Client: The target is nucleoside diphosphate kinase: MERTFIMIKPDGVKRKMIGEIFKRFEQKGYKLESIKSLVPGVEIIRKHYKEHVNKPFYKSLEEFMTSGMVIPMVWSGINIISGARKIAGATNPNDADIGTIRGDYATEVDNNLVHTSDSPKSAEEEINTWFDVSELKSSN

The starting nanobody is: QLQLVESGGGLVQAGGSMRLSCAASGSIAGKVMGWHRQAPGKQRELVAAILNTSTFYDDSVKGRFTISRDNTKNTVYLQMNSLKVEDTAVYYCARLDIILLIAHYWGQGTQVTVSS

This is the structural model for those sequences.
Amino acid sequence: MERTFIMIKPDGVKRKMIGEIFKRFEQKGYKLESIKSLVPGVEIIRKHYKEHVNKPFYKSLEEFMTSGMVIPMVWSGINIISGARKIAGATNPNDADIGTIRGDYATEVDNNLVHTSDSPKSAEEEINTWFDVSELKSSN
Amino acid sequence: QLQLVESGGGLVQAGGSMRLSCAASGSIAGKVMGWHRQAPGKQRELVAAILNTSTFYDDSVKGRFTISRDNTKNTVYLQMNSLKVEDTAVYYCARLDIILLIAHYWGQGTQVTVSS
Repeated sequence: MERTFIMIKPDGVKRKMIGEIFKRFEQKGYKLESIKSLVPGVEIIRKHYKEHVNKPFYKSLEEFMTSGMVIPMVWSGINIISGARKIAGATNPNDADIGTIRGDYATEVDNNLVHTSDSPKSAEEEINTWFDVSELKSSN
Repeated sequence: QLQLVESGGGLVQAGGSMRLSCAASGSIAGKVMGWHRQAPGKQRELVAAILNTSTFYDDSVKGRFTISRDNTKNTVYLQMNSLKVEDTAVYYCARLDIILLIAHYWGQGTQVTVSS
């Protein structure tokens, strides 16, 4: 079963959107495999954004992502990587369709509530960045 | 929708100076703002960007161009000094994403022409 990484970002948590975001993935019929909450440290953020650490404004992104609670999750389902991206909507909320998380609830690209993996490779890297093997459900 | 309107372009002789302004219809505080340019027959390229007091410049304009902002006027500026003929382009104000510096909102552009 295909897996993806979905994370509610600090702006989504501050806006009290956890339940609404979770509901949209659950009501689609996807299976929650793992969930946790944490205020990320710098090291996990640098690993998550490792390809961007030398970008001009990376330090401000790091400060934002370590500023509050996030809700990383692992979900499974048929074609879930592309399906979760459709539920989230376009990265720029002004391009996101009505009915998507970003289209319904966001107005700014920097405060777009949620992250979803964009490929099978990134899904596995992000799952392994945020979750230990012991935190992942086994098929038991 | 955020609207961005550039002004201040025109004709200037090589070695001269020019200041561009970009008025935003909403708050730009805490946002990444930038200037791109597009020379005839070329792709639009990022010239400079600013977030709070942090700045980024393309290597071709470092030391000659200065980006700044006035949050109380919702305005971004590009001071261009020591202009060269190769700086001739349409200059666009943009709101950028923080990570990739991809523009998500554009102005209509202002022409800058540098004559020899």

How does it sit?

Consultant: All structures and binding outcomes here are computed predictions, not measurements. The binder's V32, A49, L51, S54 and L101 surround target F57, while binder F56 rests on target P56. In the CDR3 loop, I98 and I99 meet target L61, and H104 and Y105 hydrogen-bond to target N92 and N94, respectively. Binder K31 and R95 form salt bridges with target E108 and D110.

Client: Binder I98 touches target S60 and L61, and H104 touches target N92 and V109. Would I98R+H104Q mature affinity?

Consultant: Yes, predicted affinity rises, making this the running best. R98 hydrogen-bonds to target S60, reaches F64 and bonds through its backbone to D110. Q104 bonds to target N94 and the V109 backbone. These bonds may outweigh the loss of binder R95's bridge to target D110, though neither replacement can be credited alone.

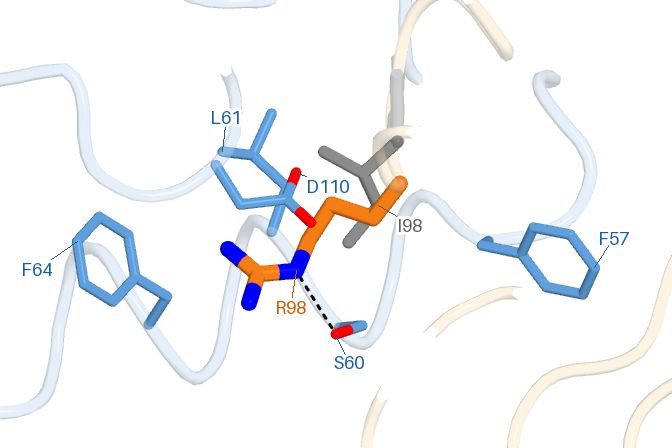
I98R is shown with the old side chain gray, the new one orange, and target F57, S60, L61, F64 and D110 blue. Each close-up shows one of several predicted models, with close polar atoms joined by dashes; the discussion ignores those that don't recur across predictions.

Client: Binder L101 lies against target F57. Does L101V favour binding or disfavour it?

Consultant: It strongly disfavours predicted binding, and the variant cannot be placed reliably. Valine is shorter and branches nearer the backbone, so it may fail to reach the ring.

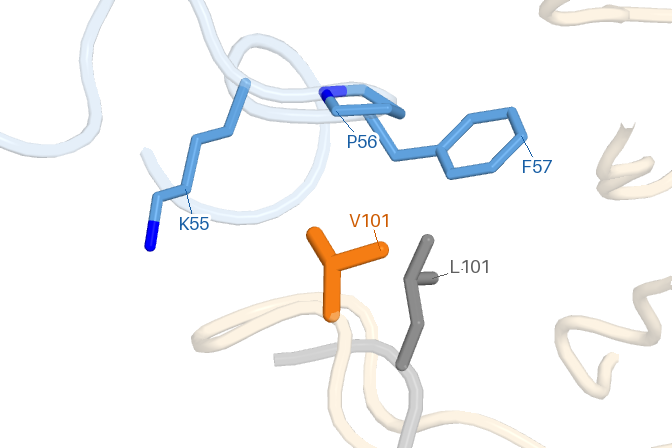
L101V is shown with target K55, P56 and F57.

Client: Binder D97 touches target V109, near D110. Would D97G make the binder better?

Consultant: Probably, yes: predicted binding improves, and D97G is carried forward. Glycine only grazes those residues, but binder I99 gains target F64 and a backbone bond to D110, while some contacts elsewhere go, including binder K31's salt bridge. Removing repulsion between the aspartates plausibly lets the loop settle.

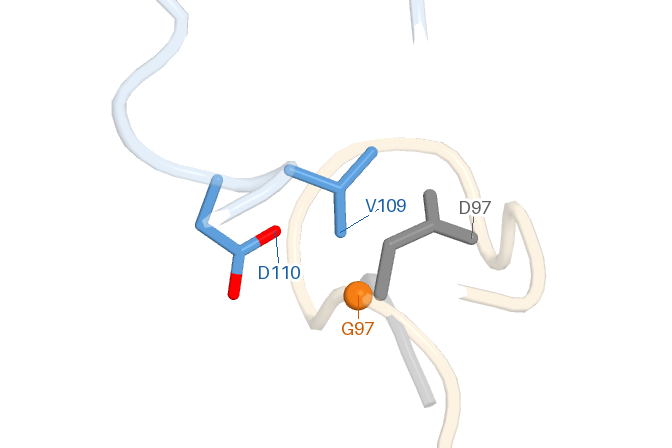
D97G is shown with target V109 and D110.

Client: Binder Q104 now bonds to target N94 and the T107 and V109 backbones, while binder Y105 brushes N94. Does Q104H+Y105L render the binder less effective?

Consultant: Yes, much less effective in the prediction. H104 still hydrogen-bonds, but not to target T107; L105 makes no lasting contact; and binder I99 loses its backbone bond. Histidine may fit the target backbone less well than flexible glutamine, but losing the tyrosine could also matter.

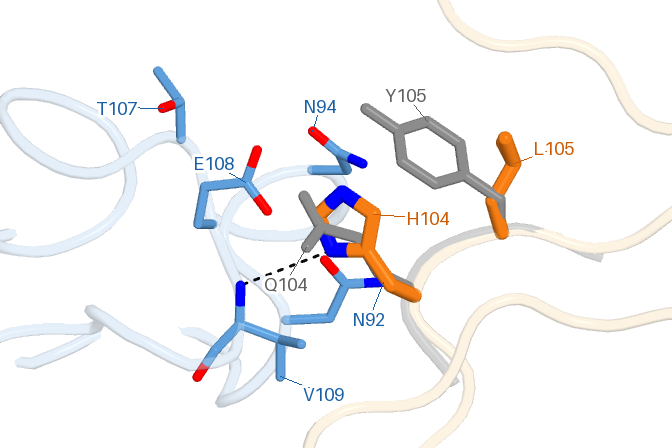
Q104H+Y105L is shown with target N92, N94, T107, E108 and V109.

Client: Binder I99 contacts target L61, F64 and D110, and Q104 has its hydrogen bonds. Would I99L+Q104F bind better or worse than the running best?

Consultant: Worse, as modelled. L99 retains only target L61, and F104 lies against target E108 and V109 without hydrogen bonds. Leucine's different branching and phenylalanine's lack of polar groups could both contribute.

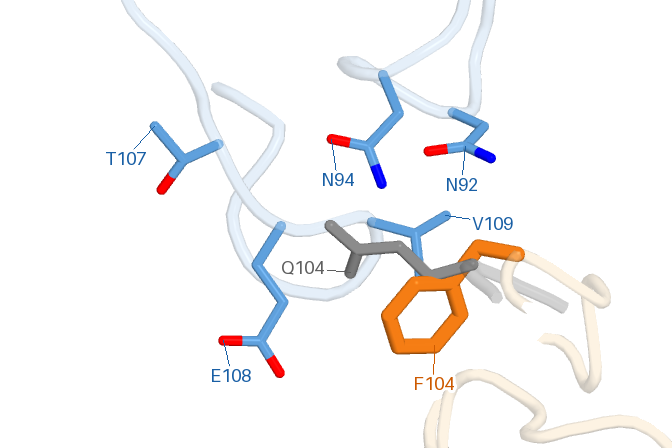
Q104F is shown with target N92, N94, T107, E108 and V109.

Client: Binder F56 rests on target P56, and Q104 bonds to target N94, T107 and V109. Give me a call on F56L+Q104H: keep, cut, or indifferent?

Consultant: Cut; predicted binding worsens greatly. No dependable arrangement emerges, so contacts cannot explain it. Both variants restoring histidine fare badly, but neither isolates it.

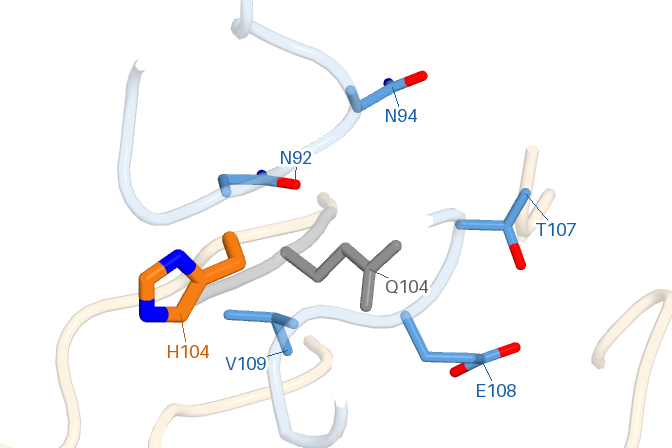
Q104H is shown with target N92, N94, T107, E108 and V109.

Client: With binder I99 against target L61, F64 and D110, and Q104 holding the target backbone, would I99L+Q104Y be affinity-maturing?

Consultant: No, it erodes predicted affinity. L99 again keeps only target L61, while Y104 touches target N92 and V109 without hydrogen bonding. Tyrosine's hydroxyl apparently cannot stand in for the amide, though I99L may share the blame.

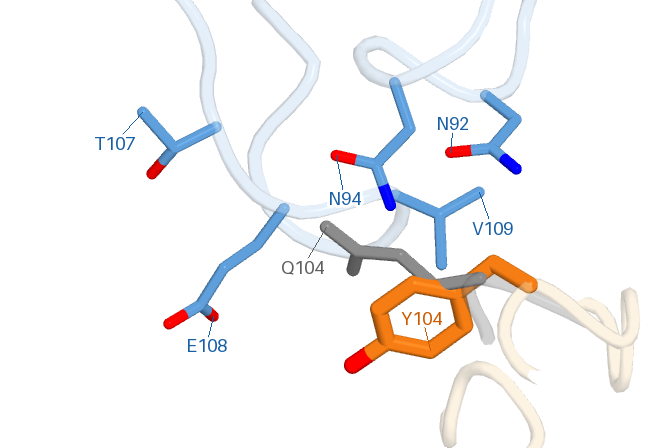
Q104Y is shown with target N92, N94, T107, E108 and V109.

Client: Binder R95 now pairs with target E108, and R98 contacts target S60 and D110. Does R95K+R98W favour binding or disfavour it?

Consultant: It is predicted to disfavour it heavily. K95 keeps the salt bridge and W98 spreads over target S60, L61, F64 and D110, but binder I99 loses target F64, and binder I102 loses target V109. The bulky ring may displace its neighbours, although the lysine's effect cannot be separated.

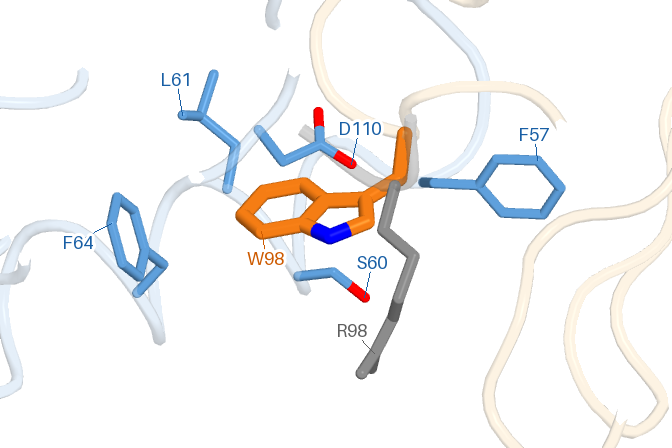
R98W is shown with target F57, S60, L61, F64 and D110.

Client: Binder A103 bonds through its backbone to target N92. Would A103D make the binder better?

Consultant: Probably not; predicted binding looks far worse. The bond survives, so contacts do not explain the drop. An added negative charge may be unwelcome at a site containing target E108 and D110.

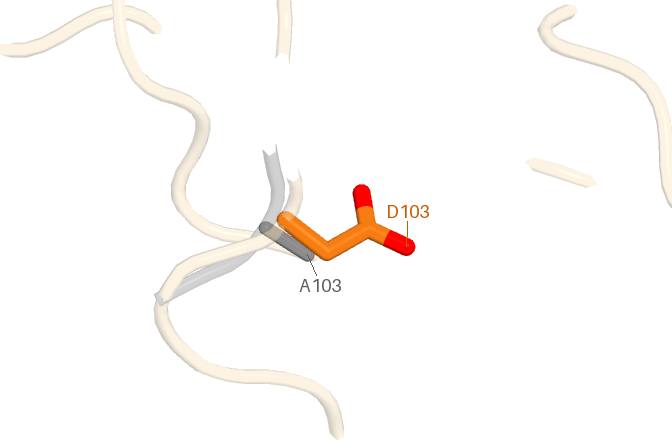
A103D is shown with no target residue near enough to draw.

Client: Binder I102 sits against target T91 and V109. Does I102Y render the binder less effective?

Consultant: No; it is predicted to be about equally effective, and the running best stands. Tyrosine keeps both contacts, and binder L100 picks up target Y49. There seems to be room for the ring, but little reward.

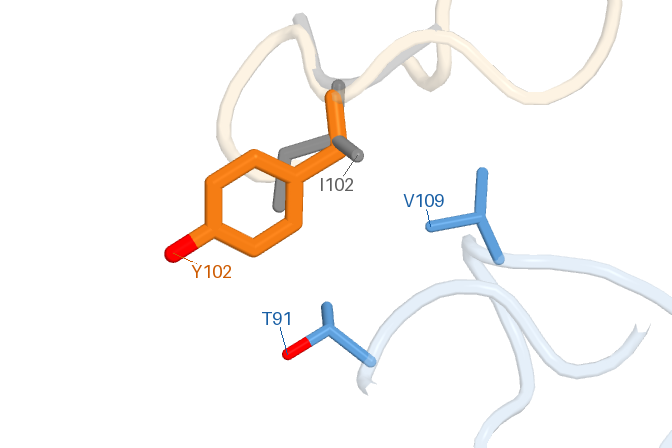
I102Y is shown with target T91 and V109.

Client: Binder L100 touches target H52, and Q104 bonds to target N94, T107 and V109. Would L100H+Q104K bind better or worse than the running best?

Consultant: Far worse, by prediction, with no trustworthy placement. Histidine makes a hydrophobic position more polar, and lysine cannot accept hydrogen bonds as glutamine does; either might be responsible.

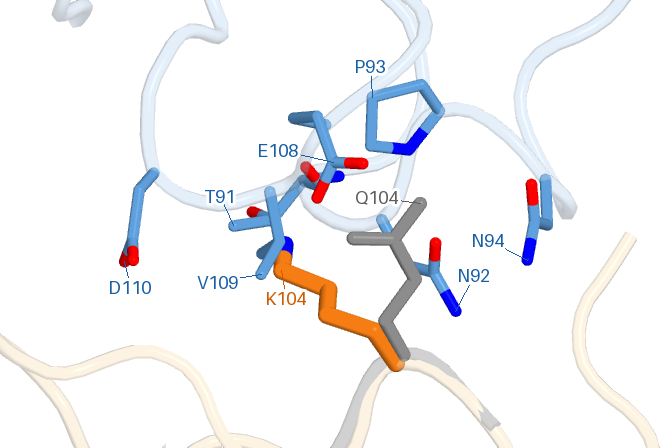
Q104K, laid onto the earlier design's pose, is shown with target T91, N92, P93, N94, E108, V109 and D110.

Client: L100N+Q104L changes the same partners of target H52 and the target backbone. Keep, cut, or indifferent?

Consultant: Cut; modelled binding falls sharply, and the binder's position is again uncertain. Position 100 may need a nonpolar side chain, position 104 an amide, or both.

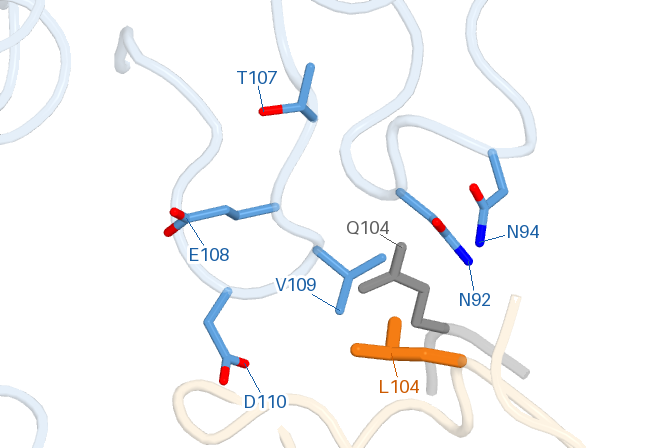
Q104L is shown with target N92, N94, T107, E108, V109 and D110.

Client: Returning to binder I102, against target T91 and V109, would I102M mature affinity?

Consultant: No, predicted affinity stays about flat, so isoleucine remains. Methionine trades target V109 for N92, and binder K31 and R98 gain salt bridges to target E108 and D110. Exposed charge pairs often add little, which may apply here.

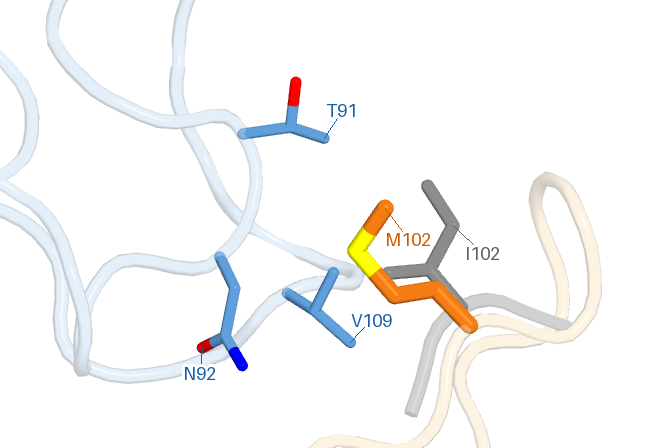
I102M is shown with target T91, N92 and V109.

Client: Binder L51 in CDR2 touches target F57, and L101 touches target P56 and F57. Does L51F+L101W favour binding or disfavour it?

Consultant: It favours predicted binding and becomes the running best. W101 covers target P56 and F57, while F51 has no consistent contact. Binder L100 shifts from target H52 to F57, which binder V32 and A49 release. Tryptophan's broad face plausibly suits the proline and phenyl rings, but F51 could help indirectly.

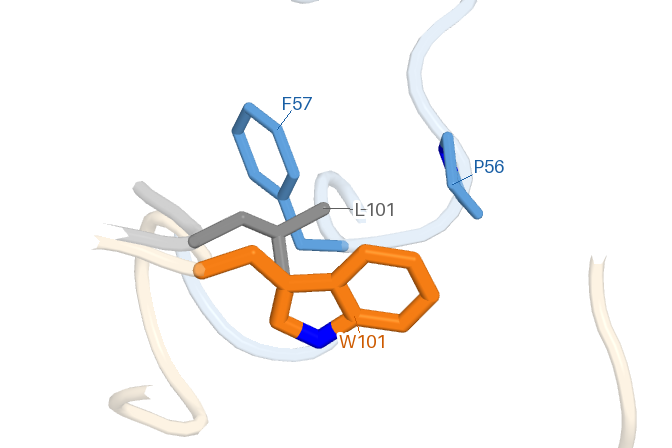
L101W is shown with target P56 and F57.

Client: Binder F56 rests on target P56, and I102 now only skims target T91 and V109. Would F56A+I102T make the binder better?

Consultant: Probably not; it looks worse in the model. A56 still meets target P56 and T102 touches target V109, but binder Q104 loses a hydrogen bond to target N94. That loss, or alanine's smaller surface, may account for it.

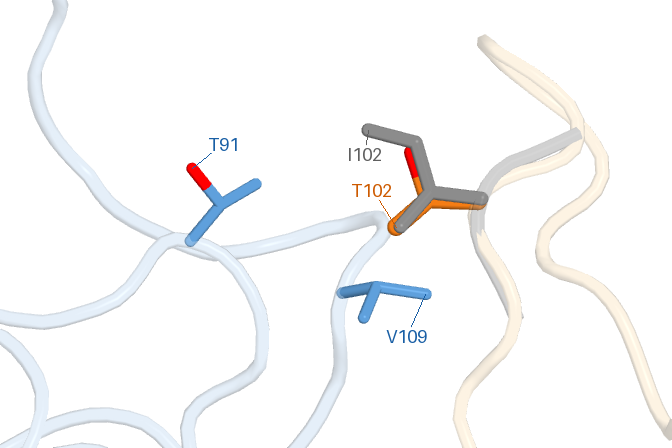
I102T is shown with target T91 and V109.

Client: Starting from those same contacts with target P56, T91 and V109, does F56Y+I102W render the binder less effective?

Consultant: Yes, far less effective, as computed. Y56 keeps target P56, and W102 meets target T91, N92 and V109, so the contacts offer no clear cause. The added hydroxyl or tryptophan's bulk might be hard to accommodate.

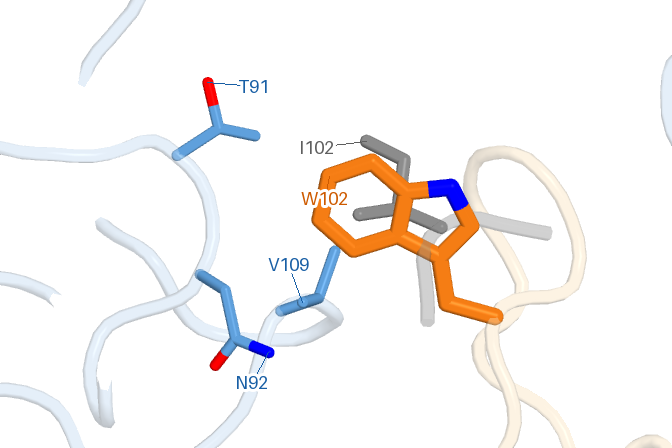
I102W is shown with target T91, N92 and V109.

Client: Which design is best overall?

Consultant: The one carrying L51F+D97G+I98R+L101W+H104Q, predicted to bind far better than the start, with a confidently modelled interface: QLQLVESGGGLVQAGGSMRLSCAASGSIAGKVMGWHRQAPGKQRELVAAIFNTSTFYDDSVKGRFTISRDNTKNTVYLQMNSLKVEDTAVYYCARLGRILWIAQYWGQGTQVTVSS

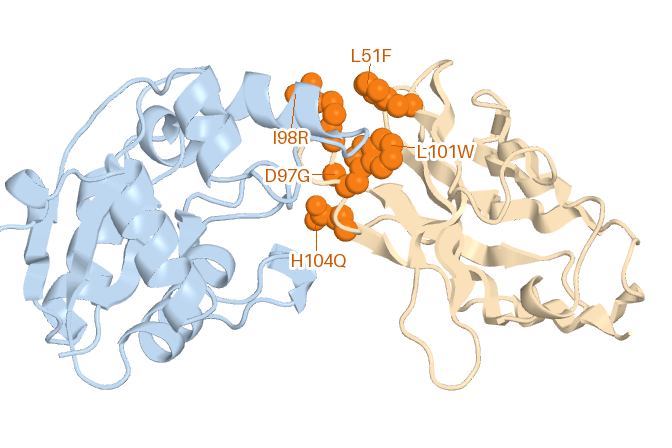
The whole final complex is shown with the target pale blue, the binder pale orange, and side chains differing from the start as orange spheres.

Client: What does this target want from a binder?

Consultant: The predictions favour hydrophobic cover for target P56, F57, L61 and F64, supplied by aromatic F56 and W101 and aliphatic I99 and L100 on the binder. At the target's loops they favour polar partners: binder Q104 bonding to target N92, N94, T107 and V109, the backbones of binder R98 and I99 to target D110, the binder A103 backbone to target N92, and binder R95 pairing with target E108. Glycine suits binder position 97, while 102 tolerates tyrosine or methionine without gain.

They argue against aspartate at binder positions 97 or 103 and against shortening 101 to valine. Less certainly, because these replacements come in pairs, they also discourage replacing Q104, I99 or F56, making 100 polar, or putting tryptophan at 98 or 102.